# Reading a nanobody interface on an actinomycete carrier domain

Our target is a carrier domain-containing protein from Actinomycetes. The site we'll look at spans helices and their neighbouring loops, where hydrophobic side chains lie among acidic ones.

Here is the target: MDGAKVLSETTPDATAGRDITREVIRSVAAMTRRRPEDITGATRFHQDLDFDSTNVLELLMRLEADLDIEFDPDTFGTSAFETVDSLAAHVRTVFGA

And here is our starting binder, a nanobody of 120 residues: EVQLVESGGGLVQPGGSLRLSCTTSTSLSKFFLSGWYRQAPGKQRELVASILAEAYPDYADSMKGRFTISRDNARNTVFLEMNNLTTEDTAVYYCNAMRIGLKRGARDYWGQGTQVTVSS

Numbering runs sequentially along each chain, with no antibody scheme. Every structure and every change in binding here is computed, not measured. Each trial mutates the best design so far, which we'll call the baseline, and is compared with it.

## Trial 1: A53P

We begin in the binder's CDR2, where Ala53 only grazes the target's Phe81, and put in proline. Probably, A53P leaves the binder holding the target less tightly. The variant has no reliable placement on the target, so we have no new contacts to read. Proline restricts the backbone and removes its amide hydrogen, which may disturb the loop around it.

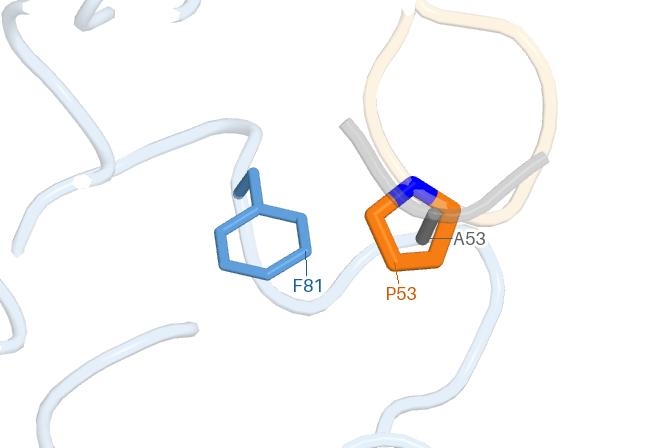
A53P beside the target's Phe81, with the old side chain in gray, the new one in orange and target residues in blue. These views use one predicted model apiece and draw its polar contacts as dashes; the text counts only contacts that most of the models share.

## Trial 2: L52F/A55L

Now we enlarge two CDR2 side chains. Leu52 rests against the target's Val56, Leu57 and Phe81, and Ala55 against its Thr78. Carrying L52F/A55L, the nanobody is probably a weaker binder than the baseline. Again the complex is too uncertain to interpret. The added bulk may crowd the interface, though we can't say which mutation is responsible.

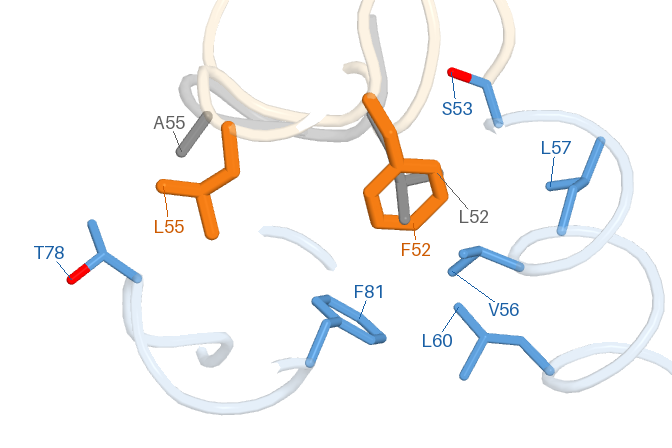
L52F/A55L among the target's Ser53, Val56, Leu57, Leu60, Thr78 and Phe81.

## Trial 3: F31Y/L52N

Here CDR1's Phe31, which brushes the target's Pro73, gains a hydroxyl, and Leu52, on that patch of Val56, Leu57 and Phe81, becomes asparagine. The thing to know about F31Y/L52N is that it is predicted to weaken the interaction greatly. No trustworthy binding arrangement emerges. An amide is a poor substitute for leucine among hydrophobic neighbours, so position 52 is a natural suspect, but the tyrosine may contribute.

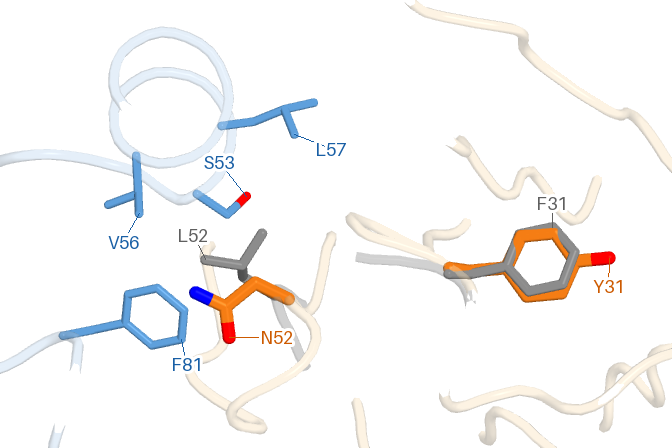
F31Y/L52N, laid onto the earlier design's pose, with the target's Ser53, Val56, Leu57 and Phe81.

## Trial 4: L33Q/L52I

Leu33, in CDR1, lies against the target's Ser53 and Leu57. It becomes glutamine, while Leu52, which also meets Leu57 along with Val56 and Phe81, becomes isoleucine. Modelled in complex with the target, the L33Q/L52I variant is seemingly a weaker binder. Its position on the target is unclear. One mutation adds polarity and the other moves a branch nearer the backbone, and either could spoil the fit around Leu57.

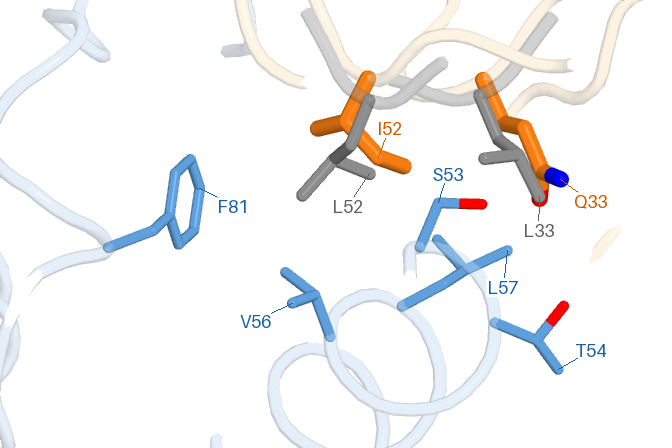
L33Q/L52I near the target's Ser53, Thr54, Val56, Leu57 and Phe81.

## Trial 5: L33W/G101K

This time Leu33, over the target's Ser53 and Leu57, becomes tryptophan. In CDR3, Gly101, only just within reach of the target's Glu64 and Glu70, becomes lysine. If L33W/G101K were made, binding would probably be compromised. We get no dependable model of the complex. Lysine would seem to suit those glutamates, but the tryptophan may be too large, or the loop may need glycine's flexibility.

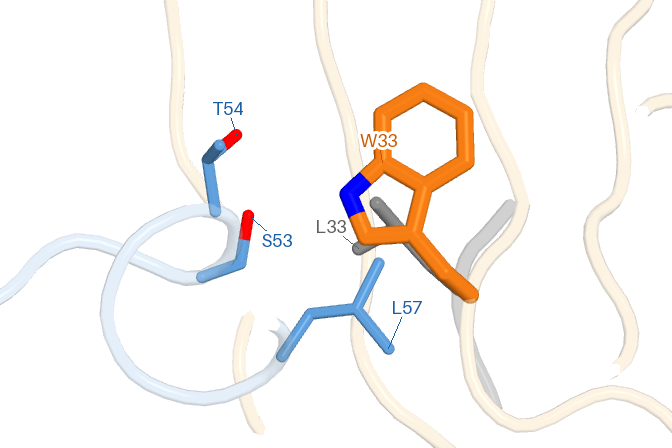
The L33W mutation beside the target's Ser53, Thr54 and Leu57.

## Trial 6: F32H/L102R

Next, two hydrophobic residues turn polar. CDR1's Phe32 sits against the target's Leu57, Leu60, Phe71, Asp72, Pro73 and Phe76, and CDR3's Leu102 against its Ile69 and Glu70. In the F32H/L102R variant, predicted recognition of the target is greatly improved, and this becomes our baseline.

His32 has a smaller footprint, on the target's Leu57 and Pro73, and the binder's Met98 slips back from Leu57. Arg102 lies along the target's Glu64 and Asp68 and forms a salt bridge with Asp68. A positive charge plausibly suits this acidic edge, although the mutations arrive together and we can't divide the credit. Notice that the prediction improves even as hydrophobic packing is given up.

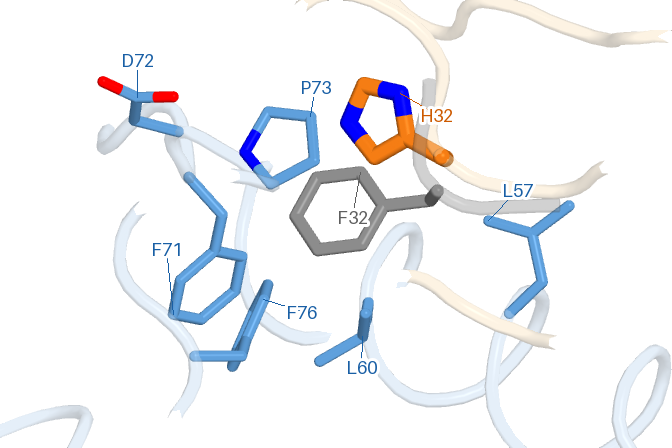
The F32H mutation with the target's Leu57, Leu60, Phe71, Asp72, Pro73 and Phe76.

## Trial 7: L33I

On this new baseline we change Leu33 alone, swapping the side chain that covers the target's Ser53 and Leu57 for its isomer. Probably, L33I leaves the binder holding the target far less tightly, and the variant finds no convincing way to sit on it. Size and hydrophobicity are essentially unchanged, so the likely issue is shape. Isoleucine branches right beside the backbone, which may upset either the contact or the local fold.

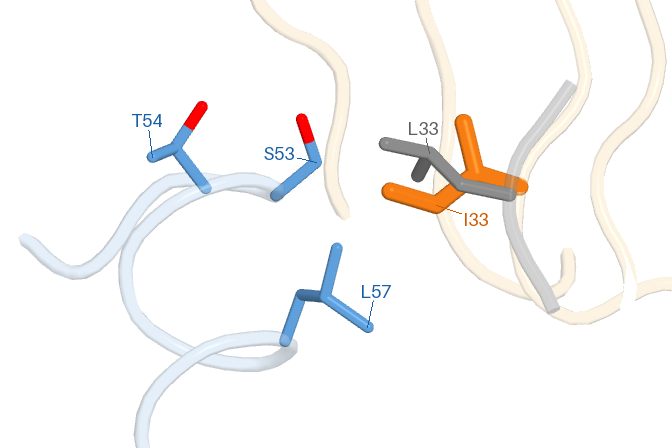
L33I next to the target's Ser53, Thr54 and Leu57.

## Trial 8: M98F

In CDR3, Met98 now makes only glancing contact with the target's Leu57, and we replace it with phenylalanine. Carrying M98F, the nanobody is probably a weaker binder than the baseline.

The ring does pack against Leu57. Elsewhere, the binder's His32 gains a hydrogen bond to the target's Phe71 backbone, and its Ile100 reaches Leu60 and Glu64, but its Leu33 loses the target's Ser53. The ring may be nudging its neighbours out of place, though these contacts don't clearly explain the result.

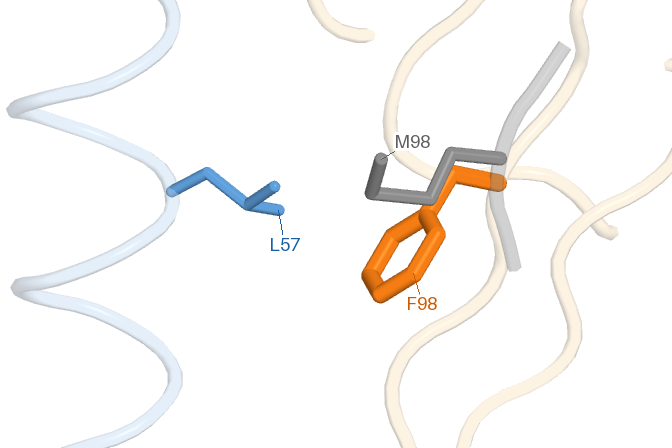
M98F and the target's Leu57.

## Trial 9: R102F

Arg102, with its salt bridge to the target's Asp68 and its contact with Glu64, becomes phenylalanine. What we learn about R102F is that it is expected to weaken the interaction. Phe102 finds no stable partner, and the binder's Leu33 again loses the target's Ser53. This single mutation supports the idea that the acidic edge prefers a positive side chain to a hydrophobic one.

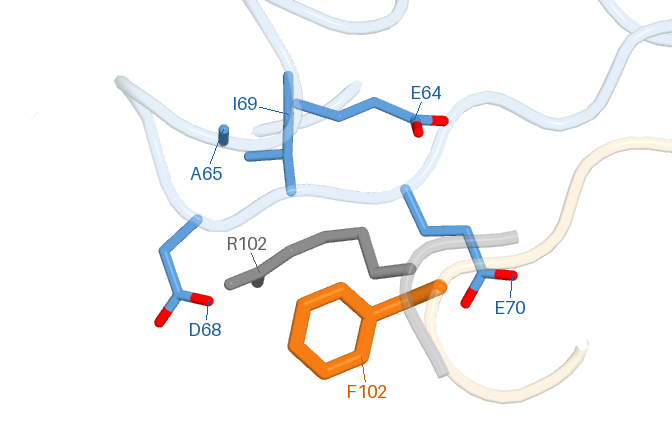
R102F alongside the target's Glu64, Ala65, Asp68, Ile69 and Glu70.

## Trial 10: K30N/A55G

CDR1's Lys30, which in this baseline just skims the target's Pro73, becomes asparagine. Ala55, against the target's Thr78, becomes glycine. Modelled with the target, the K30N/A55G variant is seemingly a much weaker binder, and its placement is unresolved. Glycine removes a methyl group and may loosen CDR2, while asparagine removes a positive charge facing an acidic target. Either could matter.

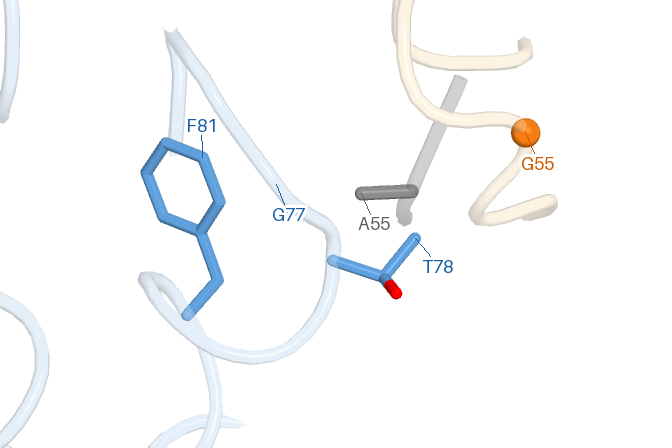
The A55G mutation near the target's Gly77, Thr78 and Phe81.

## Trial 11: E54D

Glu54, in CDR2, has no lasting contact with the target. Aspartate keeps its charge on a shorter side chain. If E54D were made, binding would probably be improved, so we carry it forward into the baseline.

Asp54 has no lasting contact either. The new feature is elsewhere, a hydrogen bond from the binder's His32 to the target's Phe71 backbone. But M98F gained that bond too and fared worse, so it can't be a full explanation. An indirect effect on loop shape is possible.

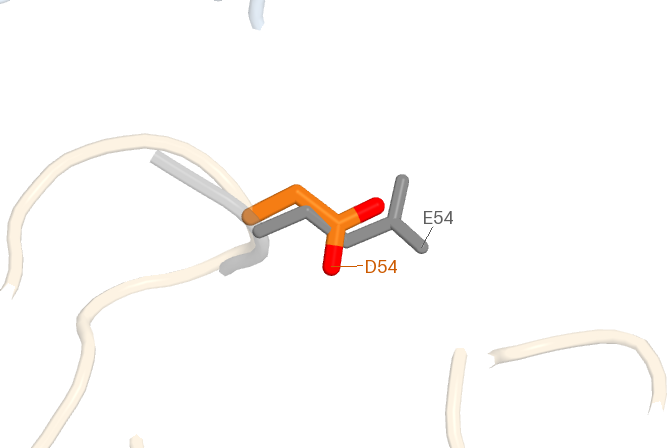
E54D, with no target residue close enough to be drawn.

## Trial 12: D58M

CDR2's Asp58 presses against the target's Asp52 and Ser53, putting two negative charges close together. Methionine takes one of them away. In the D58M variant, predicted recognition of the target is far poorer than in the baseline.

Met58 keeps contact with Asp52 but not Ser53, and the changes spread. The binder's Ser29 and Lys30 gain a hydrogen bond and a salt bridge, respectively, with the target's Asp74. Meanwhile its Leu33, Ala53 and Ala55 lose the target's Ser53, Phe76 and Thr78. The binder appears to shift, which suggests that Asp58 helps seat it despite the apparent repulsion.

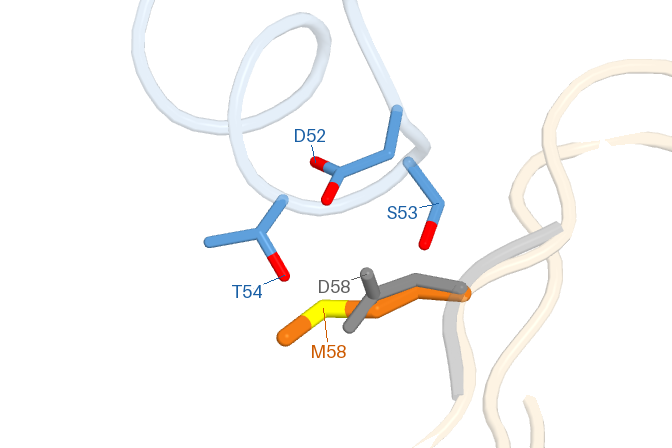
D58M, with the old binder laid onto the new pose, beside the target's Asp52, Ser53 and Thr54.

## Trial 13: M98I

We return to Met98, which in the current baseline does rest on the target's Leu57, and try isoleucine. Probably, M98I leaves the binder holding the target more tightly, and it joins the baseline.

Ile98 meets the same Leu57, so there is no new partner to explain the gain. A compact, branched side chain may fill this space with less motion than methionine and less crowding than phenylalanine.

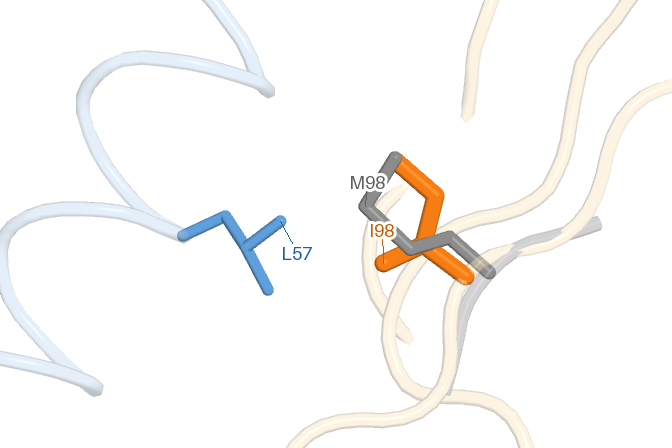
M98I and the target's Leu57.

## Trial 14: K30R

Lys30, still at the fringe of the target's Pro73, becomes arginine. Carrying K30R, the nanobody probably binds about as well as the baseline, so we keep the lysine. Arg30 touches Pro73 just as lightly. With the charge preserved and so little contact, the target presumably has little way to tell them apart.

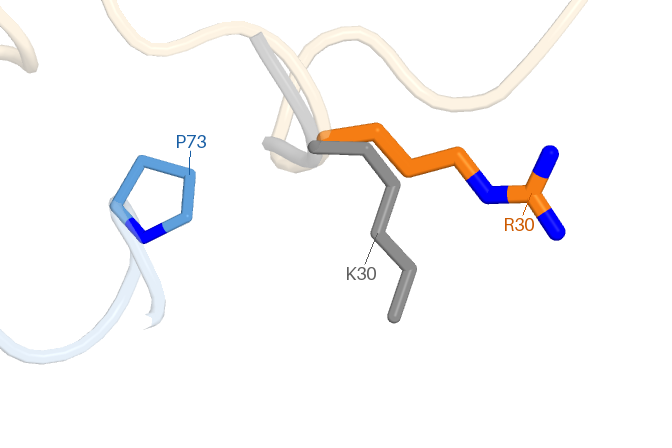
K30R near the target's Pro73.

## Trial 15: L33S/Y56W

Leu33, on the target's Ser53 and Leu57, shrinks to serine, and CDR2's Tyr56 grows to tryptophan. That tyrosine nestles among the target's Phe45, His46, Phe51, Asp52, Ser53, Val56 and Phe81, and hydrogen-bonds to the backbones of His46 and Phe51. The point about L33S/Y56W is that it is predicted to weaken the interaction sharply.

Trp56 keeps the same neighbours but loses the hydrogen bonds, as you might expect without tyrosine's hydroxyl. Ser33 hardly reaches Leu57, and the binder's Ala55 comes away from the target's Phe81. Both mutations give something up, so both may share the cost.

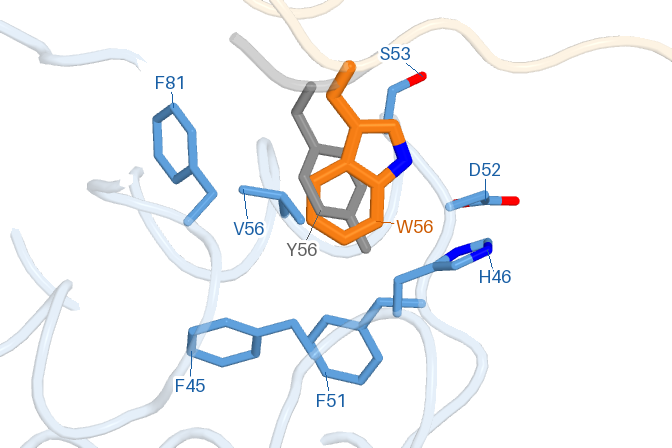
The Y56W mutation amid the target's Phe45, His46, Phe51, Asp52, Ser53, Val56 and Phe81.

## Trial 16: L52F/A106L

Leu52, now against the target's Val56, Leu57, Leu60 and Phe81, becomes phenylalanine. CDR3's Ala106, against the target's Met61, becomes leucine. Modelled in the complex, the L52F/A106L variant is seemingly a far weaker binder.

Phe52 extends its reach to the target's Ser53 and Phe76, and Leu106 stays on Met61, but the binder's Tyr56 loses the target's Phe45. Extra bulk may be displacing that tyrosine, although neither mutation is tested alone. Touching more of the target need not mean fitting it better.

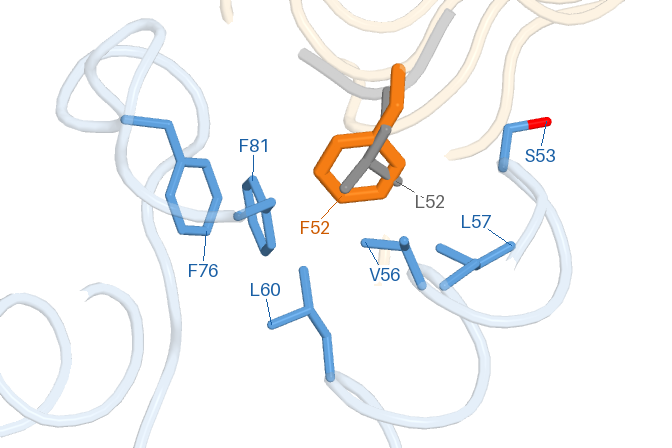
The L52F mutation among the target's Ser53, Val56, Leu57, Leu60, Phe76 and Phe81.

## The resulting design

The best design overall carries F32H/E54D/M98I/L102R. It is predicted to bind far better than our starting nanobody, and its interface is modelled with confidence.

Here is its sequence: EVQLVESGGGLVQPGGSLRLSCTTSTSLSKFHLSGWYRQAPGKQRELVASILADAYPDYADSMKGRFTISRDNARNTVFLEMNNLTTEDTAVYYCNAIRIGRKRGARDYWGQGTQVTVSS

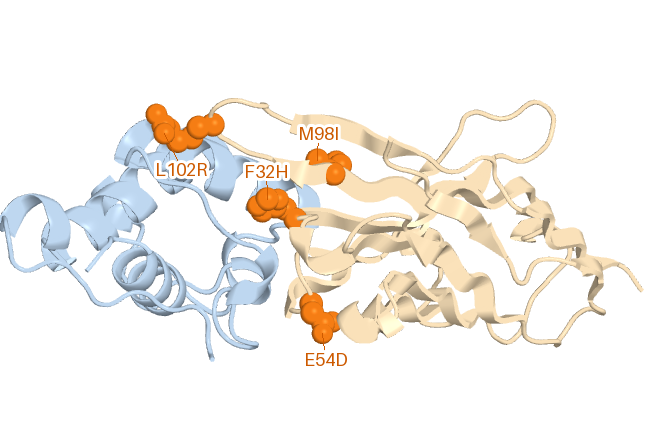
The whole final complex, with the target in pale blue, the binder in pale orange and the side chains that differ from the start as orange spheres.

## What this target wants from a binder

The predictions favor a closely fitted aliphatic centre. The binder's Leu33, Leu52, Ile98 and Ile100 all converge on the target's Leu57. Position 98 does best with isoleucine, while every variant replacing Leu33 or Leu52 does worse, though only L33I tests such a change alone.

Around that centre, they favor specific polar partners. On one side, the binder's Tyr56 hydrogen-bonds to the target's His46 and Phe51 backbones, its Ser50 bonds to Ser53, and its Asp58 is worth keeping beside Asp52. On the other, its His32 bonds to the target's Phe71 backbone, and position 102 suits arginine, which pairs with Asp68. Away from close contact, aspartate is preferred to glutamate at binder position 54, and lysine and arginine serve equally at 30.

What they discourage is proline at binder position 53, an aromatic ring at 98 or 102, and, more tentatively, replacing the small alanines at 55 and 106. Above all, they warn against adding bulk just to gain contacts, or removing a charge just because it looks out of place.